Q: What surface does this nanobody cover on its target, a bacterial phosphoribosyltransferase domain-containing protein?

A: The modelled site spans strands, neighbouring helices and loops, mixing aromatic and aliphatic side chains with charged ones. All structures and binding effects here are computed predictions, not measurements.

Q: Here are the sequences, each numbered sequentially, without an antibody numbering scheme.

Target: MKGKGKICRIDDWDKPEAVKCKSWSHQERLCDLKEKVSLHKKGDIYYISQFARSKTGTSFSEIKQSEELASFFAERACEFLHRFIVGGYEGWCIVNTPRRRHYEGFHFATSICAKIAGAVKIPFYENAIQCLTKDRLNPEFFLLRPIREKKIIVYDDILTTGSTLLATYELLKDSEQLLFLVGINNH

Starting binder, our first reference: QWQLVESGGGLVQAGGSLRLSCTASGFTFSSYNMGWYRQTAGNEREWVAFIFRGGIPFYADSVEGRFTISRDNAKNTVYLQMNSLKPEDTAVYYCAATSNLKGSDESIEYWGQGTPVTVSS

The predicted pose of the binder on its target:
């Protein structure tokens, strides 16, 4: 945790609470997000989201530019993973979903993944999954390199249509464990 | 051999409550994630609620706020408290168990026999 600004915590998984803090414009946006860990289904695929969007005045593109929000998303993900993954992290790794466009410098999802991987001491296969097609509704994915671990966390920062999730499932479904974790569910 | 036995289903008026129970045997209950699914005739089974072995519960959007899943590892039992029931909650409710979740229904290892719930208007 960077320690800047006011960080509000959820105390109980079955008590969704509005996260409220005010120190920066990004912190106001963070305080509008409702921390609520939820399990969802898209087609036959289950995924877990960290935050529900209750109200916000800031676009997703502004959220995606904040290193401080990436650190917060990673911290909250680690607290969840510690409670969810019983028995430690041996044999686990984390992968991000493919980017839709090239960015120079900061990338929100990979920053979150790197922070999670560092904190729980698992490998991060950064950008190992790539998209073969330009079709956003029916993407086809491939691996740039083999993933050695059999227990995989797939991280996506903001889920809109779920097509990325489905394509990733088809690529990785033979793994021993496959956990889909998303920051914000905006389907 | 393993067994999942549901009970507590029945007929109830809209707005009423029921509590379903599912008692497990033949496997180490505390190591399993437990869930409830429901099915109407001619349709695929629909996920309702899931409680992971560490005690973290999750709910489908259609039941959140009305249903509560819980587990008692000492009794090898998972419960579904269903409040504010609606006619659309009418279904056969199935208990489900898995030690491994691969992000799909295919990971469910054990299914119960089902307990019918009818919610009349």
């Amino acid at each position: 945790m960077k320690g800047k600004g006011k960080i509000c915590r959820i105390d109980d998984w079955d008590k969704p609470e509005a996260v409220k803090c005010k120190s920066w414009s990004h912190q106001e946006r963070l305080c509008d997000l409702k921390e609520k860990v939820s399990l969802h289904k898209k087609g036959d695929i289950y995924y877990i989201s960290q935050f529900a969007r209750s109200k916000t005045g800031t676009s997703f593109s502004e959220i995606k530019q904040s290193e401080e929000l990436a650190s917060f998303f990673a911290e909250r993900a680690c607290e969840f993973l510690h409670r969810f993954i019983v028995g430690g992290y041996e044999g686990w790794c984390i992968v991000n979903t493919p980017r839709r466009r090239h960015y120079e410098g900061f990338h929100f999802a990979t920053s979150i993944c790197a922070k999670i991987a560092g904190a729980v001491k698992i490998p991060f296969y950064e950008n190992a999954i790539q998209c073969l097609t330009k079709d956003r509704l029916n993407p086809e994915f491939f691996l740039l390199r083999p993933i050695r671990e059999k227990k995989i966390i797939v991280y996506d920062d903001i889920l809109t249509t779920g097509s990325t999730l489905l394509a990733t499932y088809e690529l990785l479904k033979d793994s021993e464990q496959l956990l889909f974790l998303v920051g914000i569910n905006n389907h | 051999q393993w067994q999942l036995v549901e009970s507590g289903g029945g007929l109830v008026q809209a707005g009423g409550s029921l509590r379903l129970s599912c008692t497990a045997s033949g496997f180490t209950f505390s190591s399993y994630n437990m869930g409830w699914y429901r099915q109407t005739a001619g349709n695929e089974r629909e996920w309702v609620a899931f409680i992971f072995r560490g005690g973290i519960p999750f709910y489908a959007d259609s039941v959140e706020g009305r249903f509560t899943i819980s587990r008692d590892n000492a009794k090898n039992t998972v419960y579904l408290q269903m409040n504010s029931l609606k006619p659309e909650d009418t279904a056969v409710y199935y208990c489900a168990a898995t030690s491994n979740l691969k992000g799909s229904d295919e990971s469910i290892e054990y299914w119960g026999q089902g307990t019918p719930v009818t919610v009349s208007s």

Suppose p.Gly103Phe and p.Asp105Phe are present in the binder's CDR3. The start has no reliable pose, so the old contacts are unknown. Is a poorer binder predicted?

A: Yes, a poorer one. The pose remains uncertain with both aromatic rings added, so contacts cannot explain why.

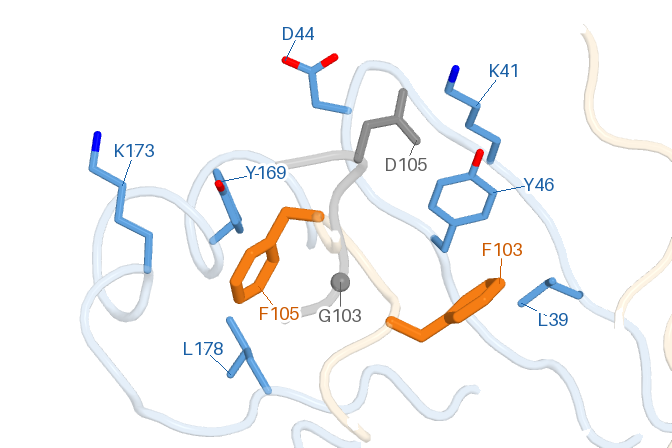
Mutations p.Gly103Phe and p.Asp105Phe, with old side chains gray, new ones orange, and target residues including Leu39, Asp44 and Tyr46 blue. Throughout, dashed lines are the polar contacts of just the one model drawn; some don't hold up in repeat predictions, and the text doesn't count them.

Q: How does p.Phe58Tyr rate? It adds a hydroxyl to a CDR2 ring whose partners in the start are unknown.

A: Most likely harmful to predicted binding. This variant also lacks a trustworthy placement, leaving the cause open.

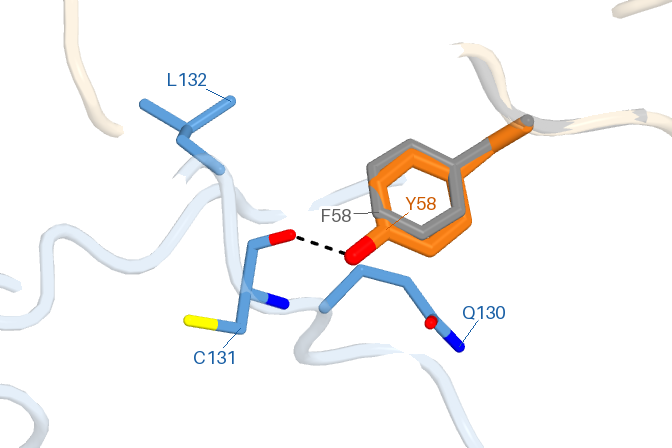
Mutation p.Phe58Tyr near target Gln130, Cys131 and Leu132, with the old binder laid onto the new pose.

Q: Is p.Phe58Tyr likely to be harmful together with p.Lys102Tyr in CDR3? Neither old residue has established contacts.

A: Yes, the pair is predicted to harm binding, again with no dependable pose to interpret. The start remains the reference.

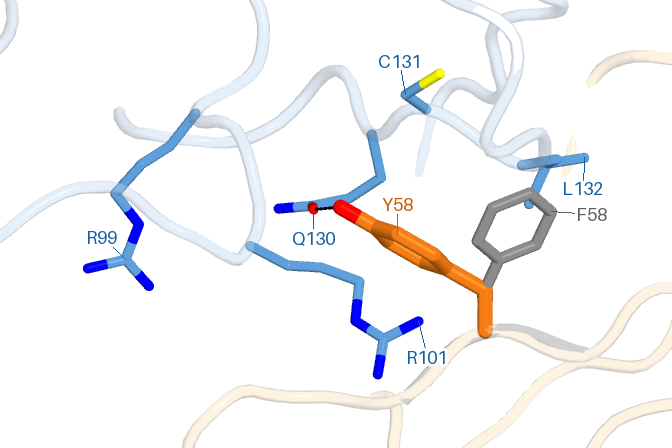
Mutation p.Phe58Tyr near target Arg99, Arg101 and Leu132, with the old binder laid onto the new pose.

Q: Binder Gly103 has no side chain and no known partners. Is p.Gly103Leu affinity-enhancing, affinity-reducing or neutral?

A: Affinity-enhancing in the prediction, and it becomes the reference. The leucine rests against target Leu39 and Tyr46 and forms a backbone-to-backbone hydrogen bond with that tyrosine. It probably anchors CDR3 on this hydrophobic patch. Phenylalanine here fares differently, but comes with a second mutation, so the two cannot be compared cleanly.

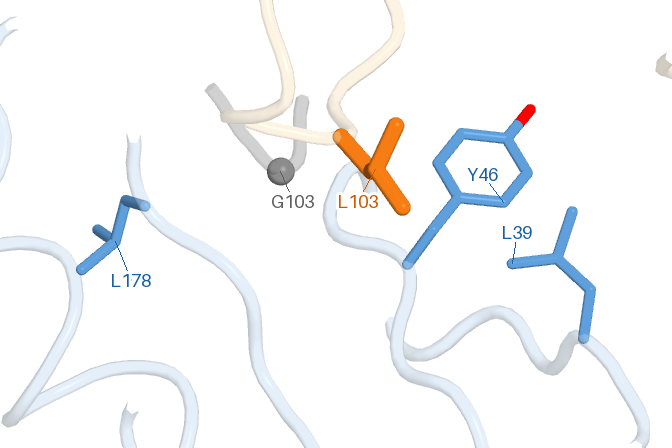
Mutation p.Gly103Leu with target Leu39, Tyr46 and Leu178.

Q: In this reference, CDR2's Phe52 lies against target Phe84. Does binding drop with p.Phe52Thr?

A: Yes, predicted binding drops, and the pose becomes uncertain. A small, polar threonine probably cannot replace the contact between two aromatic rings.

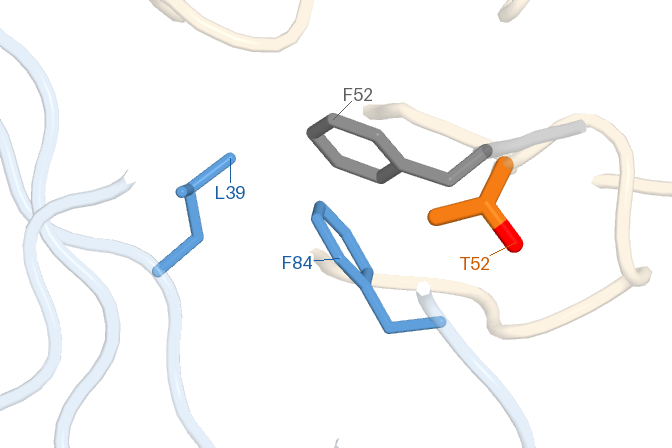
Mutation p.Phe52Thr with target Leu39 and Phe84.

Q: Binder Ile56 meets target Phe80, Arg83 and Phe84, while binder Phe58 nestles among target Val37, Ser38, Leu39, Ile48 and Phe80. Could p.Ile56Val with p.Phe58Trp give a tighter hold?

A: No, a far looser hold is predicted, with no reliable pose. Valine may reach the helix less well, or tryptophan may be too bulky for the hollow; their effects cannot be separated.

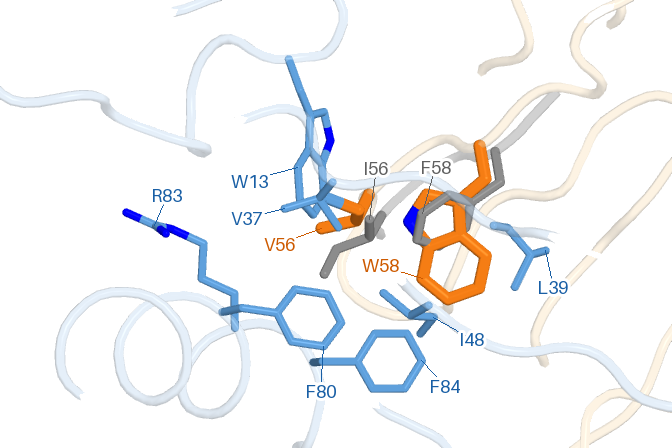
Mutations p.Ile56Val and p.Phe58Trp with target Val37, Leu39, Ile48, Phe80 and Phe84.

Q: CDR2's Arg53 leans on target Val86, and the backbone of CDR3's Ser99 hydrogen-bonds to target Gln177. Suppose p.Arg53Val and p.Ser99Arg are present. Is the binder poorer?

A: No, it is predicted to be far better, and both mutations enter the reference. The new valine only grazes target Val86, and the new arginine keeps the backbone bond. These contacts do not explain so large a gain, and neither mutation can be credited alone.

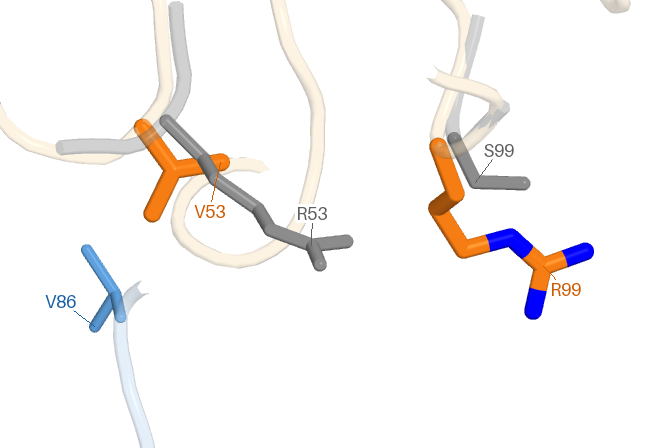
Mutations p.Arg53Val and p.Ser99Arg with target Val86.

Q: In CDR3, Ser104 brushes target Asp44 and Tyr169, and binder Asp105 sits near the like charge of that aspartate. How do p.Ser104Met and p.Asp105Lys rate together?

A: Most likely harmful, by the prediction. Methionine makes fuller contact with target Asp44 and Tyr169, but lysine finds no steady partner. Reversing a charge beside an acid does not guarantee a salt bridge, though either mutation could cause the loss.

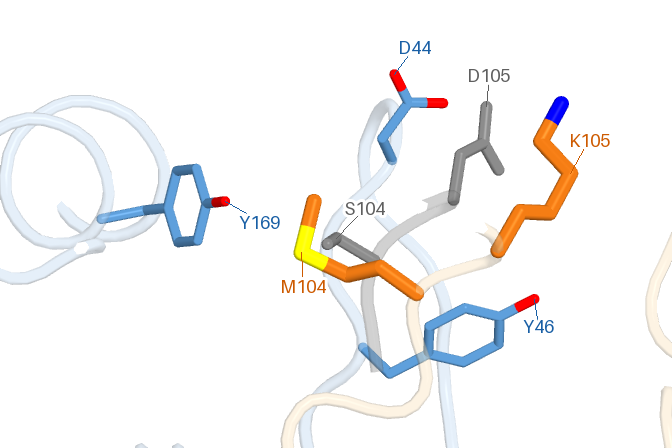
Mutations p.Ser104Met and p.Asp105Lys with target Asp44, Tyr46 and Tyr169.

Q: Binder Phe58 occupies its largely hydrophobic hollow, and CDR3's Asn100 skims target Glu176 and Gln177. Is p.Phe58Leu with p.Asn100Gly likely to be harmful?

A: Yes, predicted binding is far worse. Leucine keeps target Val37, Leu39 and Ile48 but loses Ser38 and Phe80, while glycine just brushes target Gln177. That glutamine also loses its bond to binder Arg99 and its packing with binder Leu101. An underfilled hollow, a floppier CDR3 or both may be responsible.

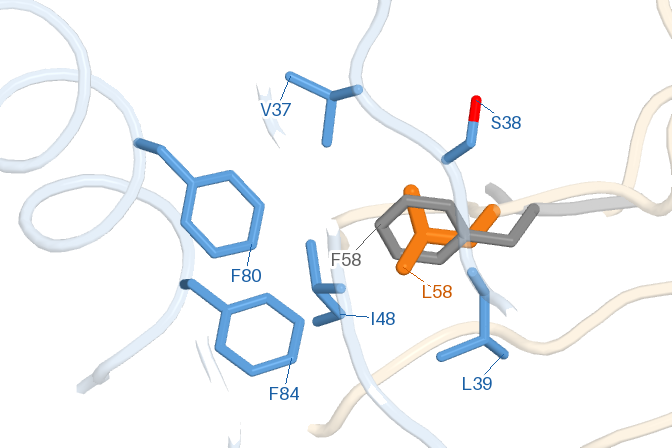
Mutation p.Phe58Leu with target Val37, Ser38, Leu39, Ile48 and Phe80.

Q: CDR2's Gly54 lightly contacts target Arg83 and Val86. How would you classify p.Gly54Asp?

A: As affinity-reducing in the model. The aspartate grazes target Arg83 and Phe84 without forming a salt bridge. Binder Ile56 loses its packing with target Phe84, and binder Leu101 with target Gln177. Replacing glycine may distort the loop enough to shift the interface.

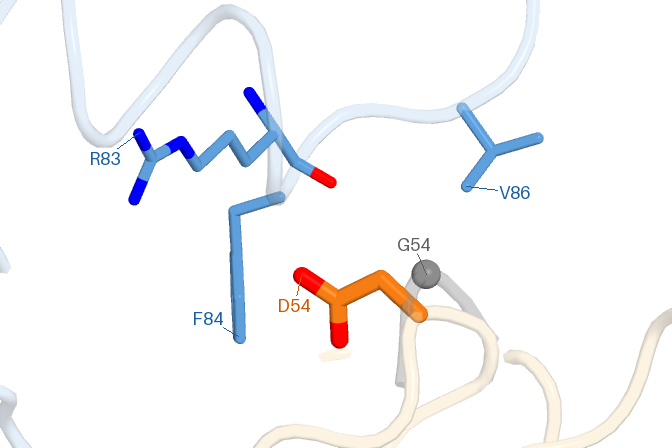
Mutation p.Gly54Asp with target Arg83, Phe84 and Val86.

Q: Binder Arg99 bonds through its backbone to target Gln177, and binder Asn100 skims target Glu176 and Gln177. Judge p.Arg99Gly with p.Asn100Ser: does binding drop?

A: No, predicted binding climbs, and this variant becomes the reference. Glycine retains only a light touch on target Gln177, serine skims the same residues as asparagine, and binder Glu106 approaches the like charge of target Asp44. None of that explains the gain, but the arginine appears dispensable.

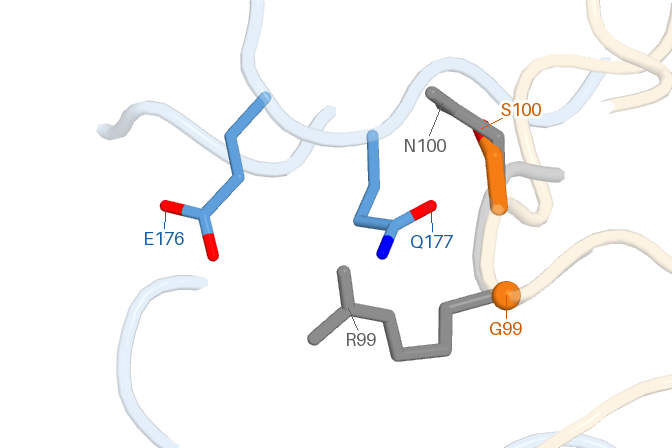
Mutations p.Arg99Gly and p.Asn100Ser with target Glu176 and Gln177.

Q: Binder Ser104 now brushes target Asp44, Ile45, Tyr46 and Tyr169. Could p.Ser104Pro tighten the hold?

A: No, the modelled hold is far looser. Proline settles against target Tyr169, and binder Val53 and Gly99 gain contacts. However, binder Tyr37, Phe50 and Lys102 lose interactions with target Tyr46, Leu39 and Tyr169, respectively. Proline's restricted backbone probably reshapes the loop and changes how the binder sits.

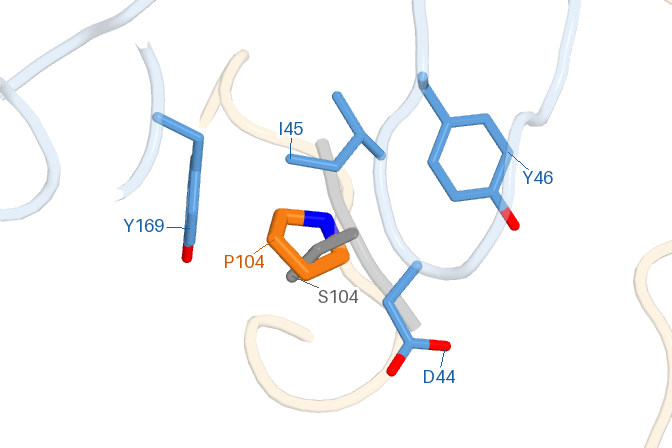
Mutation p.Ser104Pro with target Asp44, Ile45, Tyr46 and Tyr169.

Q: Binder Asp105 now has a salt bridge with target Lys41, a hydrogen bond to target Tyr46 and, despite their like charges, a backbone bond with target Asp44. Suppose p.Asp105Glu is present. Is the binder poorer?

A: Yes, it is predicted to be poorer. Glutamate merely grazes target Tyr46, and binder Tyr37, Phe50 and Lys102 again lose those interactions. The charge is unchanged, so the extra methylene probably spoils the fit.

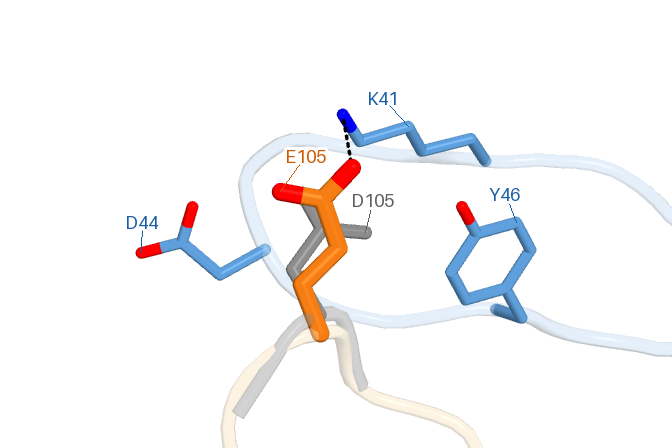
Mutation p.Asp105Glu with target Lys41, Asp44 and Tyr46.

Q: CDR3's Leu101 presses against target Phe84 and Trp92, and its backbone bonds to target Gln177. How does p.Leu101Ser rate?

A: Most likely very harmful to predicted binding. Serine keeps the backbone bond and contact with target Phe84, and even adds a hydrogen bond to target Gln177, but loses target Trp92. A polar bond apparently cannot repay the lost hydrophobic packing.

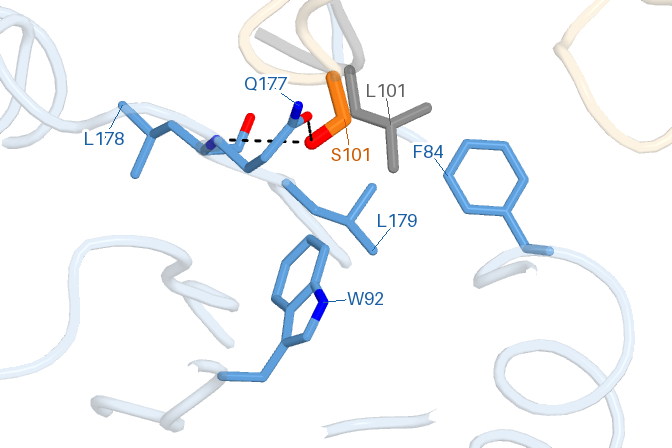
Mutation p.Leu101Ser with target Phe84, Trp92 and Gln177.

Q: CDR2's Pro57 has no lasting target contact, and binder Ser100 skims target Glu176 and Gln177. Is p.Pro57Thr with p.Ser100Asn likely to be harmful?

A: No, it is predicted to be about neutral, and the reference stays. Threonine also finds no partner, asparagine makes the same light contacts, and binder Asp105 gains packing with target Tyr46. Both mutated positions seem peripheral.

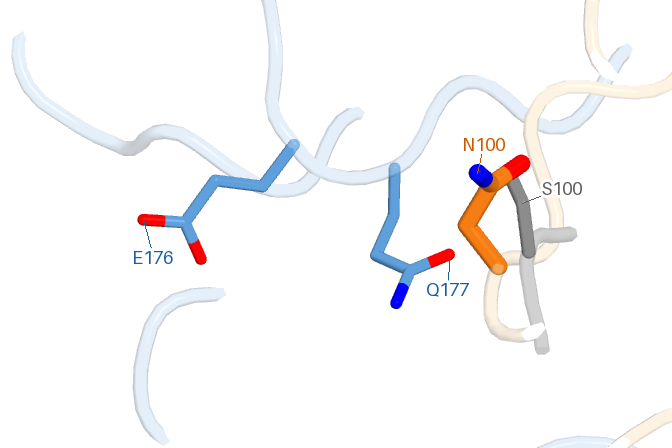
Mutation p.Ser100Asn with target Glu176 and Gln177.

Q: How would you classify p.Ser104Pro combined with p.Asp105Glu? They replace the lightly touching serine and the aspartate bonded to target Lys41, Asp44 and Tyr46.

A: As affinity-reducing, by computation. Proline rests on target Asp44, and glutamate keeps the salt bridge but neither hydrogen bond. Binder Leu103 loses its backbone bond with target Tyr46, and binder Phe50 and Lys102 lose packing. The salt bridge alone seems insufficient to keep the loop aligned.

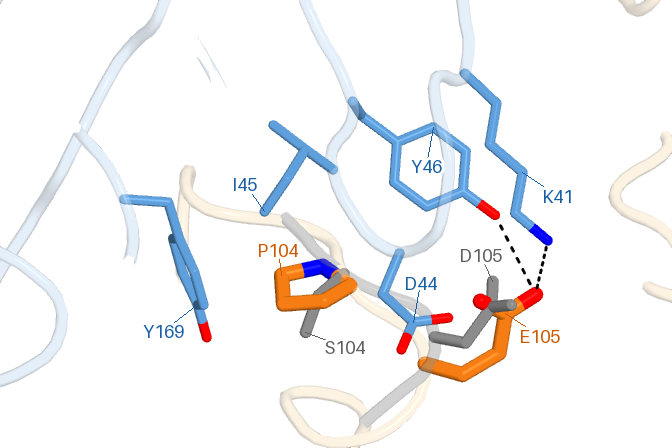
Mutations p.Ser104Pro and p.Asp105Glu with target Lys41, Asp44, Tyr46 and Tyr169.

Q: Binder Ile56 now lies against target Trp13, Arg83 and Phe84, and binder Asp105 has its polar network. Does binding drop with p.Ile56Gly and p.Asp105Glu?

A: Yes, it is expected to drop. Neither new residue holds a steady contact. Binder Phe58 loses target Ile48 and Phe80, and binder Lys102 loses target Tyr169. The isoleucine may help seat CDR2, but the glutamate is unfavorable alone, so glycine's share is unclear.

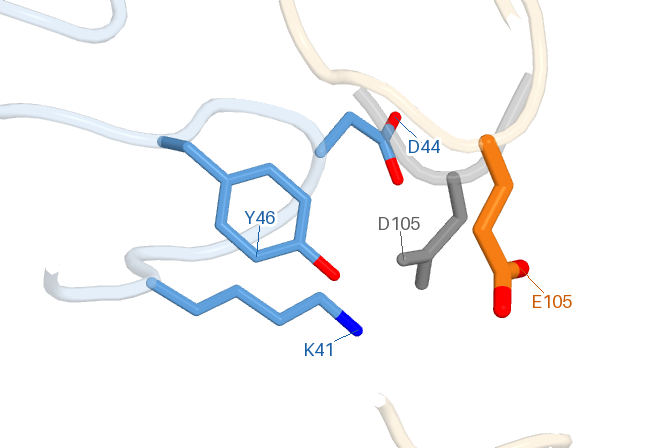
Mutation p.Asp105Glu with target Lys41, Asp44 and Tyr46.

Q: Which design comes out best overall?

A: The one carrying p.Arg53Val, p.Ser99Gly, p.Asn100Ser and p.Gly103Leu relative to the start. Its predicted binding is far better than the start's, and its interface is confidently modelled.

Its sequence: QWQLVESGGGLVQAGGSLRLSCTASGFTFSSYNMGWYRQTAGNEREWVAFIFVGGIPFYADSVEGRFTISRDNAKNTVYLQMNSLKPEDTAVYYCAATGSLKLSDESIEYWGQGTPVTVSS

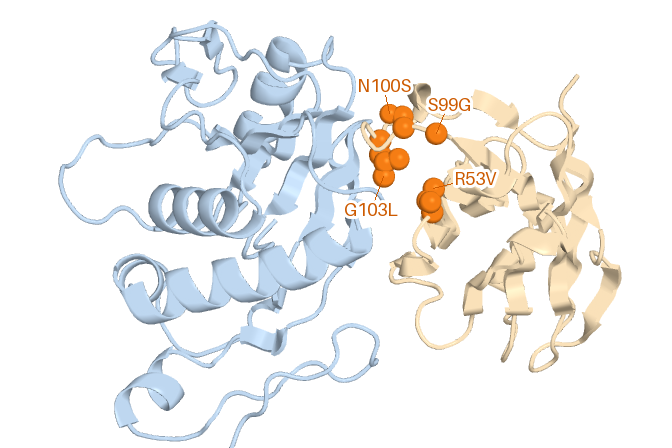
The whole final complex, with the target pale blue, the binder pale orange and side chains that differ from the start as orange spheres.

Q: What does this target want from a binder?

A: The predictions favor a hydrophobic centre. In CDR3, that means Leu103 against target Leu39 and Tyr46, and Leu101 against target Phe84 and Trp92. In CDR2, it means aromatic Phe52 and aliphatic Ile56 beside target Phe84, with Phe58 reaching target Leu39, Ile48 and Phe80.

Around that centre, they favor a short acid at binder position 105, bonding to target Lys41 and Tyr46. Binder Lys102 lies along target Tyr169 and bonds to the backbone of target Lys173 and Ser175. The framework adds contacts that no variant tests directly: its Tyr37 and Trp47 meet target Tyr46, and its Glu64 pairs with target Lys36. Binder Val53, Gly99 and Ser100 are favored only as parts of paired changes.

In the binder, the predictions argue against small polar residues at 52 and 101, aspartate at 54, proline at 104 and glutamate at 105. Every variant replacing Phe58 also fares worse, although only tyrosine is tried alone.